A tryptophan lies two places along from a cysteine in this site on peptide methionine sulfoxide reductase MsrA, among tyrosines and histidines. The binder is a 68-residue helical minibinder.

Target: MARTEHATFAGGCFWCMVHPFDEIPGVLQVTSGYTGGQVPHPTYEEVCQQDTGHREAVDIVFDPDQVSYETLLDIYWRQIDPLDPGGQFADRGPSYRTAIFYHSEAQRQAAEASKTRIQAKFHGPIATEILPAAPFYPAETYHQDYYRKNPVHYQRYRIGSGREQFLRQHWAD

Starting design: MSVVEEVLDRFARGNVSGAFHYVGMMIESITEEEFEELAERLRRLFGESQAEAVEELIEATREALAEQ

This is the structural model for those sequences.
Amino acid sequence: MARTEHATFAGGCFWCMVHPFDEIPGVLQVTSGYTGGQVPHPTYEEVCQQDTGHREAVDIVFDPDQVSYETLLDIYWRQIDPLDPGGQFADRGPSYRTAIFYHSEAQRQAAEASKTRIQAKFHGPIATEILPAAPFYPAETYHQDYYRKNPVHYQRYRIGSGREQFLRQHWAD
Amino acid sequence: MSVVEEVLDRFARGNVSGAFHYVGMMIESITEEEFEELAERLRRLFGESQAEAVEELIEATREALAEQ
Repeated sequence: MARTEHATFAGGCFWCMVHPFDEIPGVLQVTSGYTGGQVPHPTYEEVCQQDTGHREAVDIVFDPDQVSYETLLDIYWRQIDPLDPGGQFADRGPSYRTAIFYHSEAQRQAAEASKTRIQAKFHGPIATEILPAAPFYPAETYHQDYYRKNPVHYQRYRIGSGREQFLRQHWAD
Repeated sequence: MSVVEEVLDRFARGNVSGAFHYVGMMIESITEEEFEELAERLRRLFGESQAEAVEELIEATREALAEQ
């Protein structure tokens, strides 16, 4: 049996956090869900009320012999606005704040090192938090793999939210 | 609340992904009259502050209605 690890990342709307992770060799599964809060088994609408403590996130199951946690971290930072303490793009509130949820001390150390490297590239404090893993609750089936199932609606959301423009501007250089 | 009011509430709260989600869930029940009301009110209330999100949601809704 291949060894597997989990990586858990919050980066705003979890529709946007599945790709490109789900197409990386060594990534076995990407699940959209909720984590970091105290309410067990929350619904999408409960989390959207911004009072559960949960963040929208993805849980990534990967084979560390095929792709490193550090590679996944590098991809993660390229998907978000790391300076935003209040949400991500057009989505405001605690459930849209960025975080890395570590599953081991090794992951914590790698996440901290990656944050230090990213800090050198930005003027202003990185708002992304590094937190211990908490129970992860998969989102409703409707939300899983949304970008594949609803590509036109997803693309409209991604453009309308401002995420696409931000990422193009920052990583086109 | 009506479909229109549910979408507008999400925009007012800064929950644009929730607005796109809600339209997607409710598309089979949105009438053409409701769509026209939604578009008019989104532009009037949020067209200056969130212009791109407003126009992309209107287009997403129009495309989804055309597929029915």

That tryptophan is the target's W15. Binder helix 2 lies against it, the preceding loop meets target R92 and Y96, and helix 4 runs along target R156, I159 and G160. Every structure and binding effect here is a computed prediction, not a measurement. Each round's replacements are made on the running best and judged against it.

Round 1 tries F20E, which leaves the binder's predicted hold on the target far looser. F20, on helix 2, rests against target W15, H153, R156 and Y157, with a backbone hydrogen bond to H153. The glutamate variant cannot be placed reliably. Presumably a charged side chain is a poor substitute for a ring in this largely aromatic pocket.

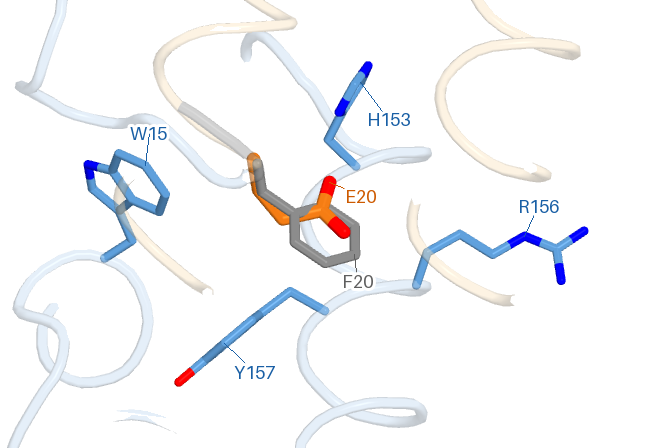
F20E beside target W15, H153, R156 and Y157, with the old side chain gray, the new one orange and target residues blue. Only one of the repeated predictions is pictured each time, with dashes for its possible hydrogen bonds; the discussion ignores those that don't recur across predictions.

Round 2, A53L: a much worse binder in the prediction. A53, on helix 4, makes a backbone hydrogen bond with target G160. Leucine instead presses against A90, Y157, G160 and S161. Some contacts appear elsewhere, but binder S17 loses its hydrogen bond to target Y96, F20 its bond to H153, and H21 its contact with Y44. The added bulk seems to unseat helix 2.

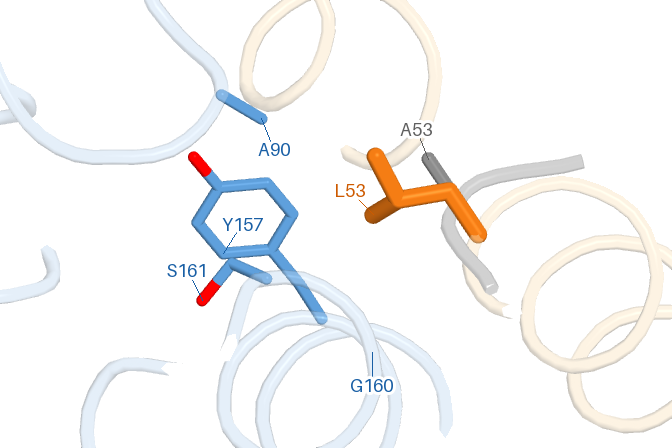
A53L with target A90, Y157, G160 and S161.

In round 3, the thing to know about A51E is that it strengthens the predicted interaction. Neither alanine nor glutamate keeps up any contact with the target from this helix 4 position, so the contacts don't explain the gain. E51 joins the running best.

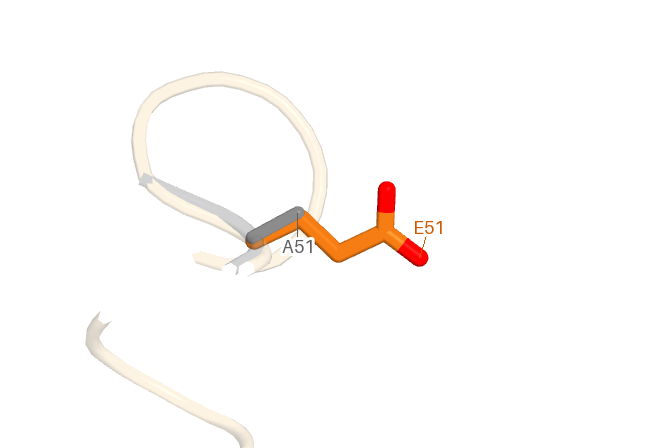
A51E, with no target residue near enough to draw.

Round 4 brings S17L, which the prediction suggests makes the binder far less potent at binding. S17, early in helix 2, sits against target C13 and Y157 and hydrogen bonds to D91 and Y96, with its backbone also bonding to D91. Leucine yields no dependable binding pose. It has no hydroxyl and probably needs more room than this polar niche offers.

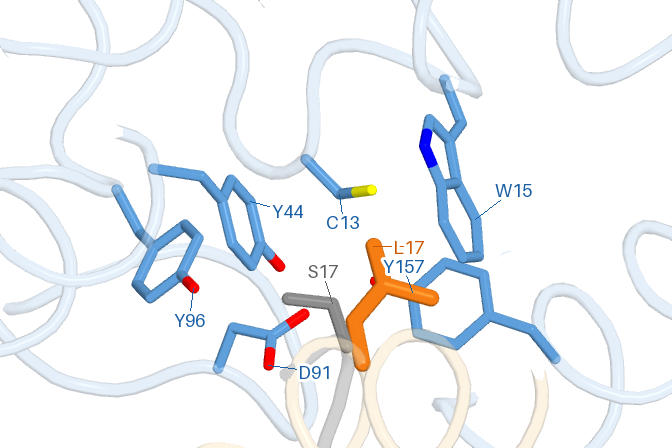
S17L, laid onto the earlier design's pose, with target C13, W15, Y44, D91, Y96 and Y157.

Round 5 combines R13Y, H21F and E56R, and the modelled grip is much looser. Binder R13, on helix 1, hydrogen bonds to the backbone of target C48, while tyrosine finds no lasting contact. F21 keeps the histidine's neighbours, target W15, Y44, Y142 and H143, without the hydrogen bond to H143. On helix 4, R56 gives up the salt bridge to target R156 and puts like charges together, although binder E59 picks up a bridge to that arginine. The blame can't be assigned to one replacement.

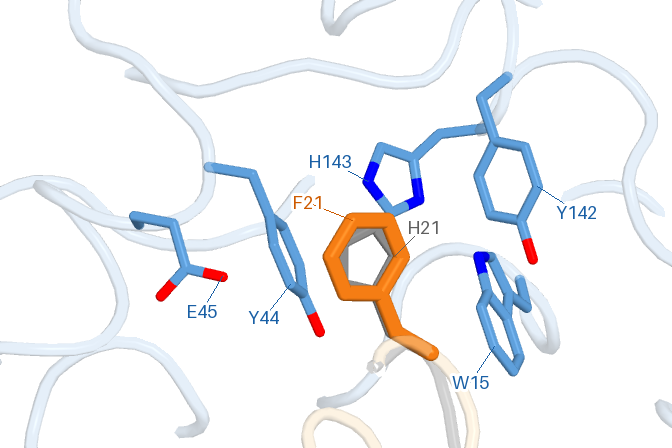
H21F with target W15, Y44, E45, Y142 and H143.

Round 6, A60T: predicted binding is far worse. A60, on helix 4, lies against target R156, and with threonine the complex has no trustworthy arrangement. A branched side chain may crowd the arginine, and threonine also suits a helix less well than alanine.

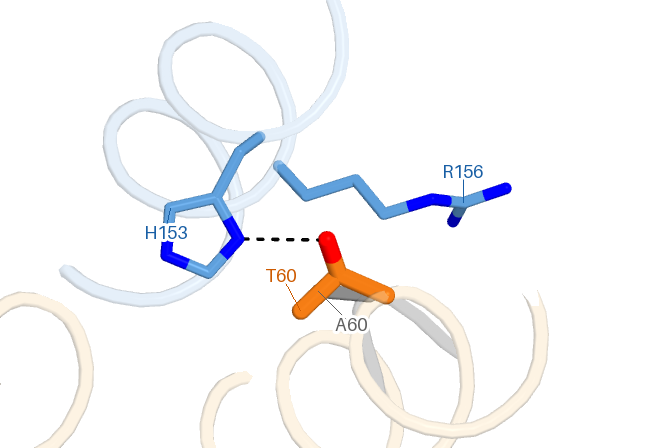
A60T with target H153 and R156.

Round 7 tests E56I, which greatly weakens the computed interaction. Binder E56 lies along target R156, I159 and G160 and forms a salt bridge with R156. The isoleucine variant finds no convincing placement, plausibly because it offers the arginine no polar partner.

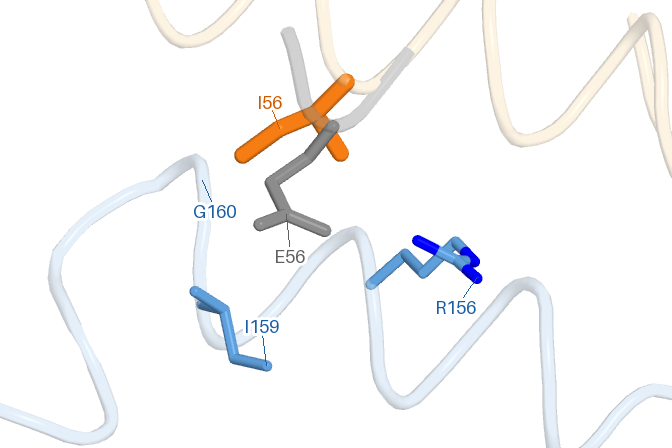
E56I with target R156, I159 and G160.

In round 8, S17T is expected to render the binder far less potent at binding. Threonine keeps a hydroxyl that could in principle reach target D91 and Y96 as serine's does, yet no reliable pose emerges. Taken with leucine, this suggests that even an extra methyl group is too much here.

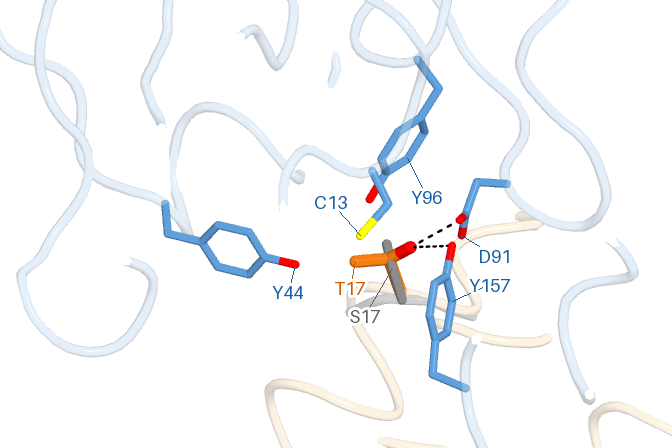
S17T with target C13, Y44, D91, Y96 and Y157.

Round 9 makes E52Q, E56D and A60P together, leaving the predicted hold far weaker. The original helix 4 residues meet target I159 (E52), R156, I159 and G160 (E56), and R156 (A60), whereas the variant cannot be positioned with any certainty. Proline tends to break helices and aspartate has a shorter reach than glutamate, but their effects aren't separated here.

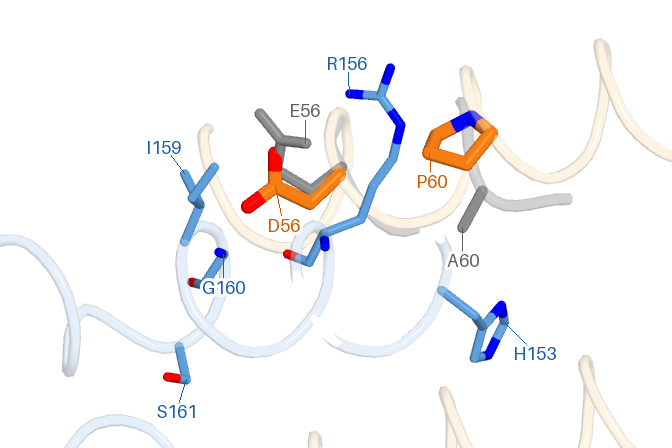
E56D and A60P, laid onto the earlier design's pose, with target H153, R156, I159, G160 and S161.

Round 10, R13Q: a far poorer binder as modelled. The arginine's hydrogen bond to the backbone of target C48 goes, and glutamine only grazes target R92. Arginine's length and hydrogen bond donors probably help tether helix 1, which would also fit tyrosine's lack of contact in round 5.

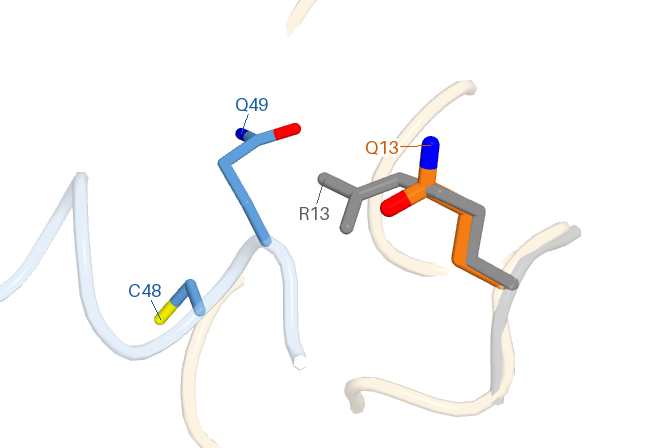
R13Q with target C48 and Q49.

What round 11 shows about G24V is that it weakens the predicted interaction. G24, on helix 2, only brushes target Y142 and H153. Valine settles against H153, while binder H21 loses its hydrogen bond to target H143. A short, branched, nonpolar side chain may gain too little to pay for its awkward fit in a helix.

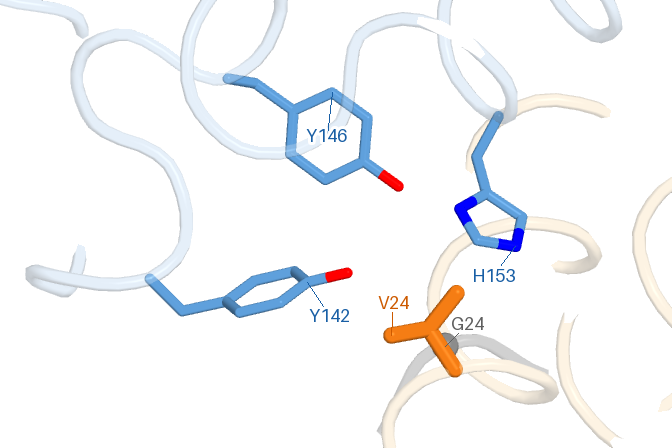
G24V with target Y142, Y146 and H153.

Round 12 groups H21F, A53E and E56R, which look set to make the binder far less potent in modelled binding. The binder shifts. F21 now meets target C13, W15, C16, Y147, Y154, Y157 and R158. E53 trades its backbone bond to G160 for contact with A90, and R56 leaves R156, touching I159 and bonding to Q165. The salt bridge from binder R10 to target E45 and the bond from S17 to Y96 also go. The new contacts apparently don't repay the lost ones, and no single replacement can be blamed.

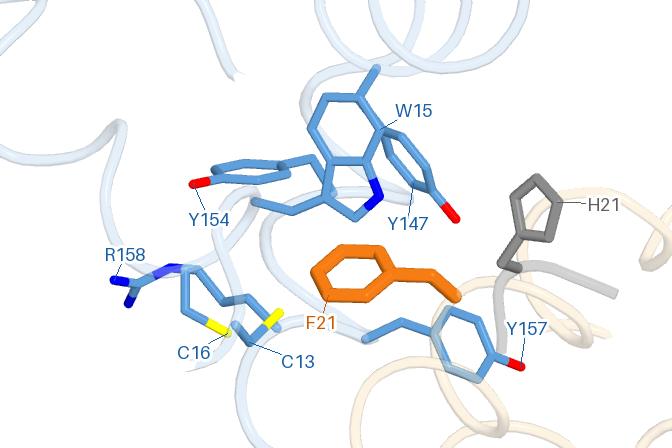
H21F with target C13, W15, C16, Y147, Y154, Y157 and R158.

Round 13 tries E56Y, and the computed hold is much looser. The glutamate's salt bridge to target R156 is removed, and no credible pose remains. Tyrosine can hydrogen bond, but its rigid ring is probably a poor fit along R156, I159 and G160.

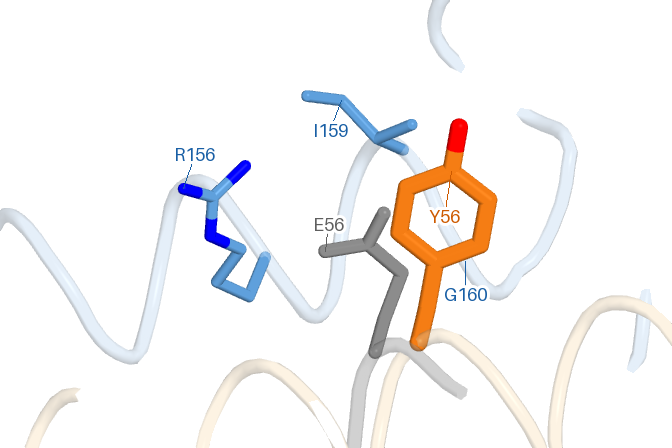
E56Y with target R156, I159 and G160.

Round 14, F20V: a much worse binder by prediction. Valine is hydrophobic like phenylalanine, yet the variant has no dependable placement. Hydrophobicity alone seems insufficient, and spanning target W15, H153, R156 and Y157 likely takes a large, flat side chain.

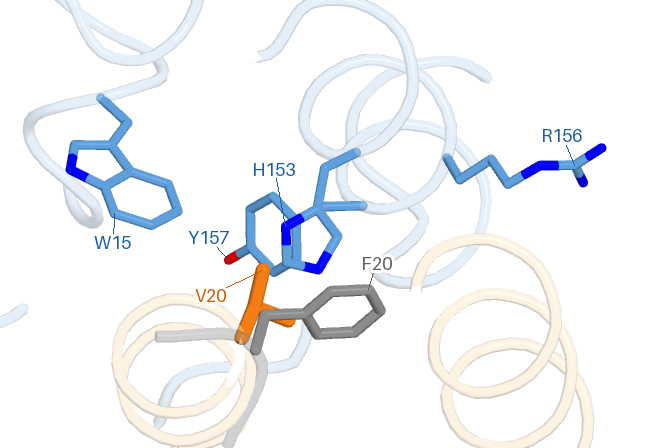
F20V with target W15, H153, R156 and Y157.

In round 15, G24H strengthens the modelled interaction. Where glycine hardly reaches the target, histidine lies against Y146, N150 and H153 and hydrogen bonds to Y142 and Y146. Binder H21 loses its bond to target H143, as it did with valine, and E63 loses some contact with R156. The difference from valine is plausibly a polar ring that both reaches further and makes bonds of its own. H24 joins E51 in the running best.

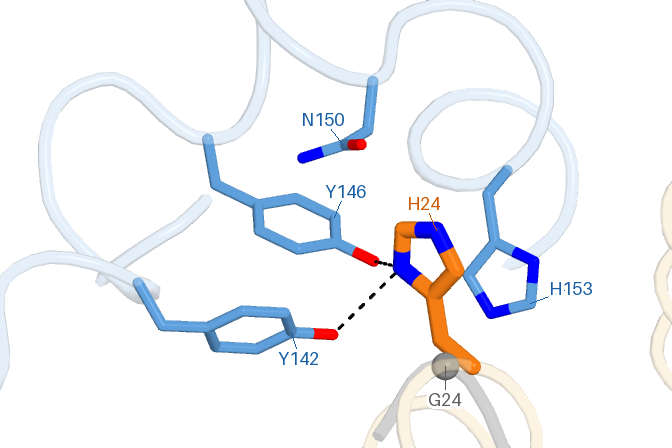
G24H with target Y142, Y146, N150 and H153.

Round 16 tests F20S, predicted to leave the binder far less potent at binding. No reliable complex forms in the model. Serine would leave most of the space between target W15, H153, R156 and Y157 empty, and like glutamate and valine it lacks the ring this pocket appears to need.

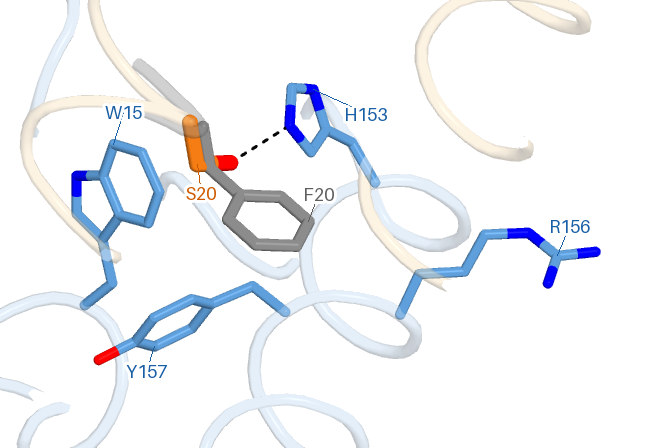
F20S with target W15, H153, R156 and Y157.

Round 17 combines H21F, M26Q and E56Q, leaving the predicted hold tighter. F21 keeps the contacts with target W15, Y44, Y142 and H143, and the histidine it replaces has already lost its hydrogen bond, so the swap may now cost little. Position 26, on helix 2, stays clear of the target with either residue. Q56 still lies along R156, I159 and G160, with a hydrogen bond to R156 in place of the salt bridge. All three are carried forward, though none can be credited alone.

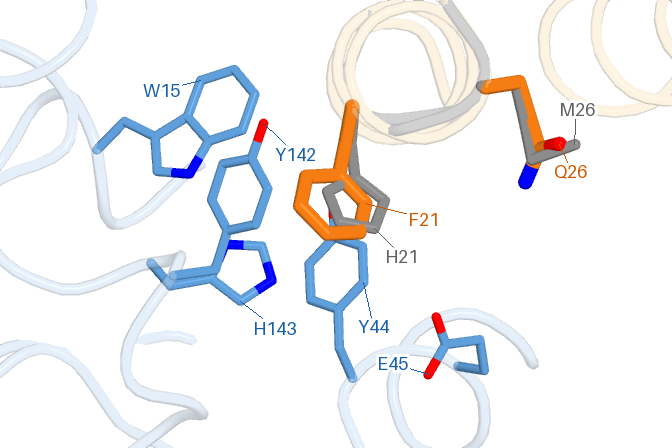
H21F and M26Q with target W15, Y44, E45, Y142 and H143.

This is the best design overall, carrying H21F, G24H, M26Q, A51E and E56Q. It is predicted to bind far better than the start, and its interface is modelled with confidence.

Final design: MSVVEEVLDRFARGNVSGAFFYVHMQIESITEEEFEELAERLRRLFGESQEEAVEQLIEATREALAEQ

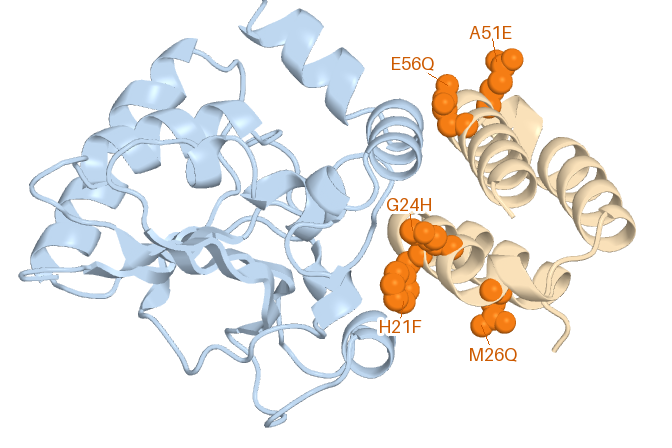
The whole final complex, with the target pale blue, the binder pale orange and side chains that differ from the start as orange spheres.

The predictions favor a binder that presents rings from helix 2 to the target's aromatic surface. That means phenylalanine at 20, between target W15, H153, R156 and Y157, and histidine at 24, bonding to Y146. Position 21 holds a ring against W15, Y44, Y142 and H143, with phenylalanine favored only in combination. Beside these, the models want serine at 17 for target D91 and Y96, and arginine at 13 for the backbone of C48. Binder residues 14 to 16, never varied, add hydrogen bonds to target R92, Y96 and D91.

On helix 4, the predictions favor alanine at 53 and 60, and glutamate or glutamine at 56, a long, flexible partner for target R156. Glutamate at 51 helps for reasons the contacts don't reveal. They argue against giving up the ring at 20, adding bulk at 17, 53 or 60, glutamine at 13, valine at 24, and isoleucine or tyrosine at 56. Arginine at 56 is suspect too, though it is only tested alongside other replacements.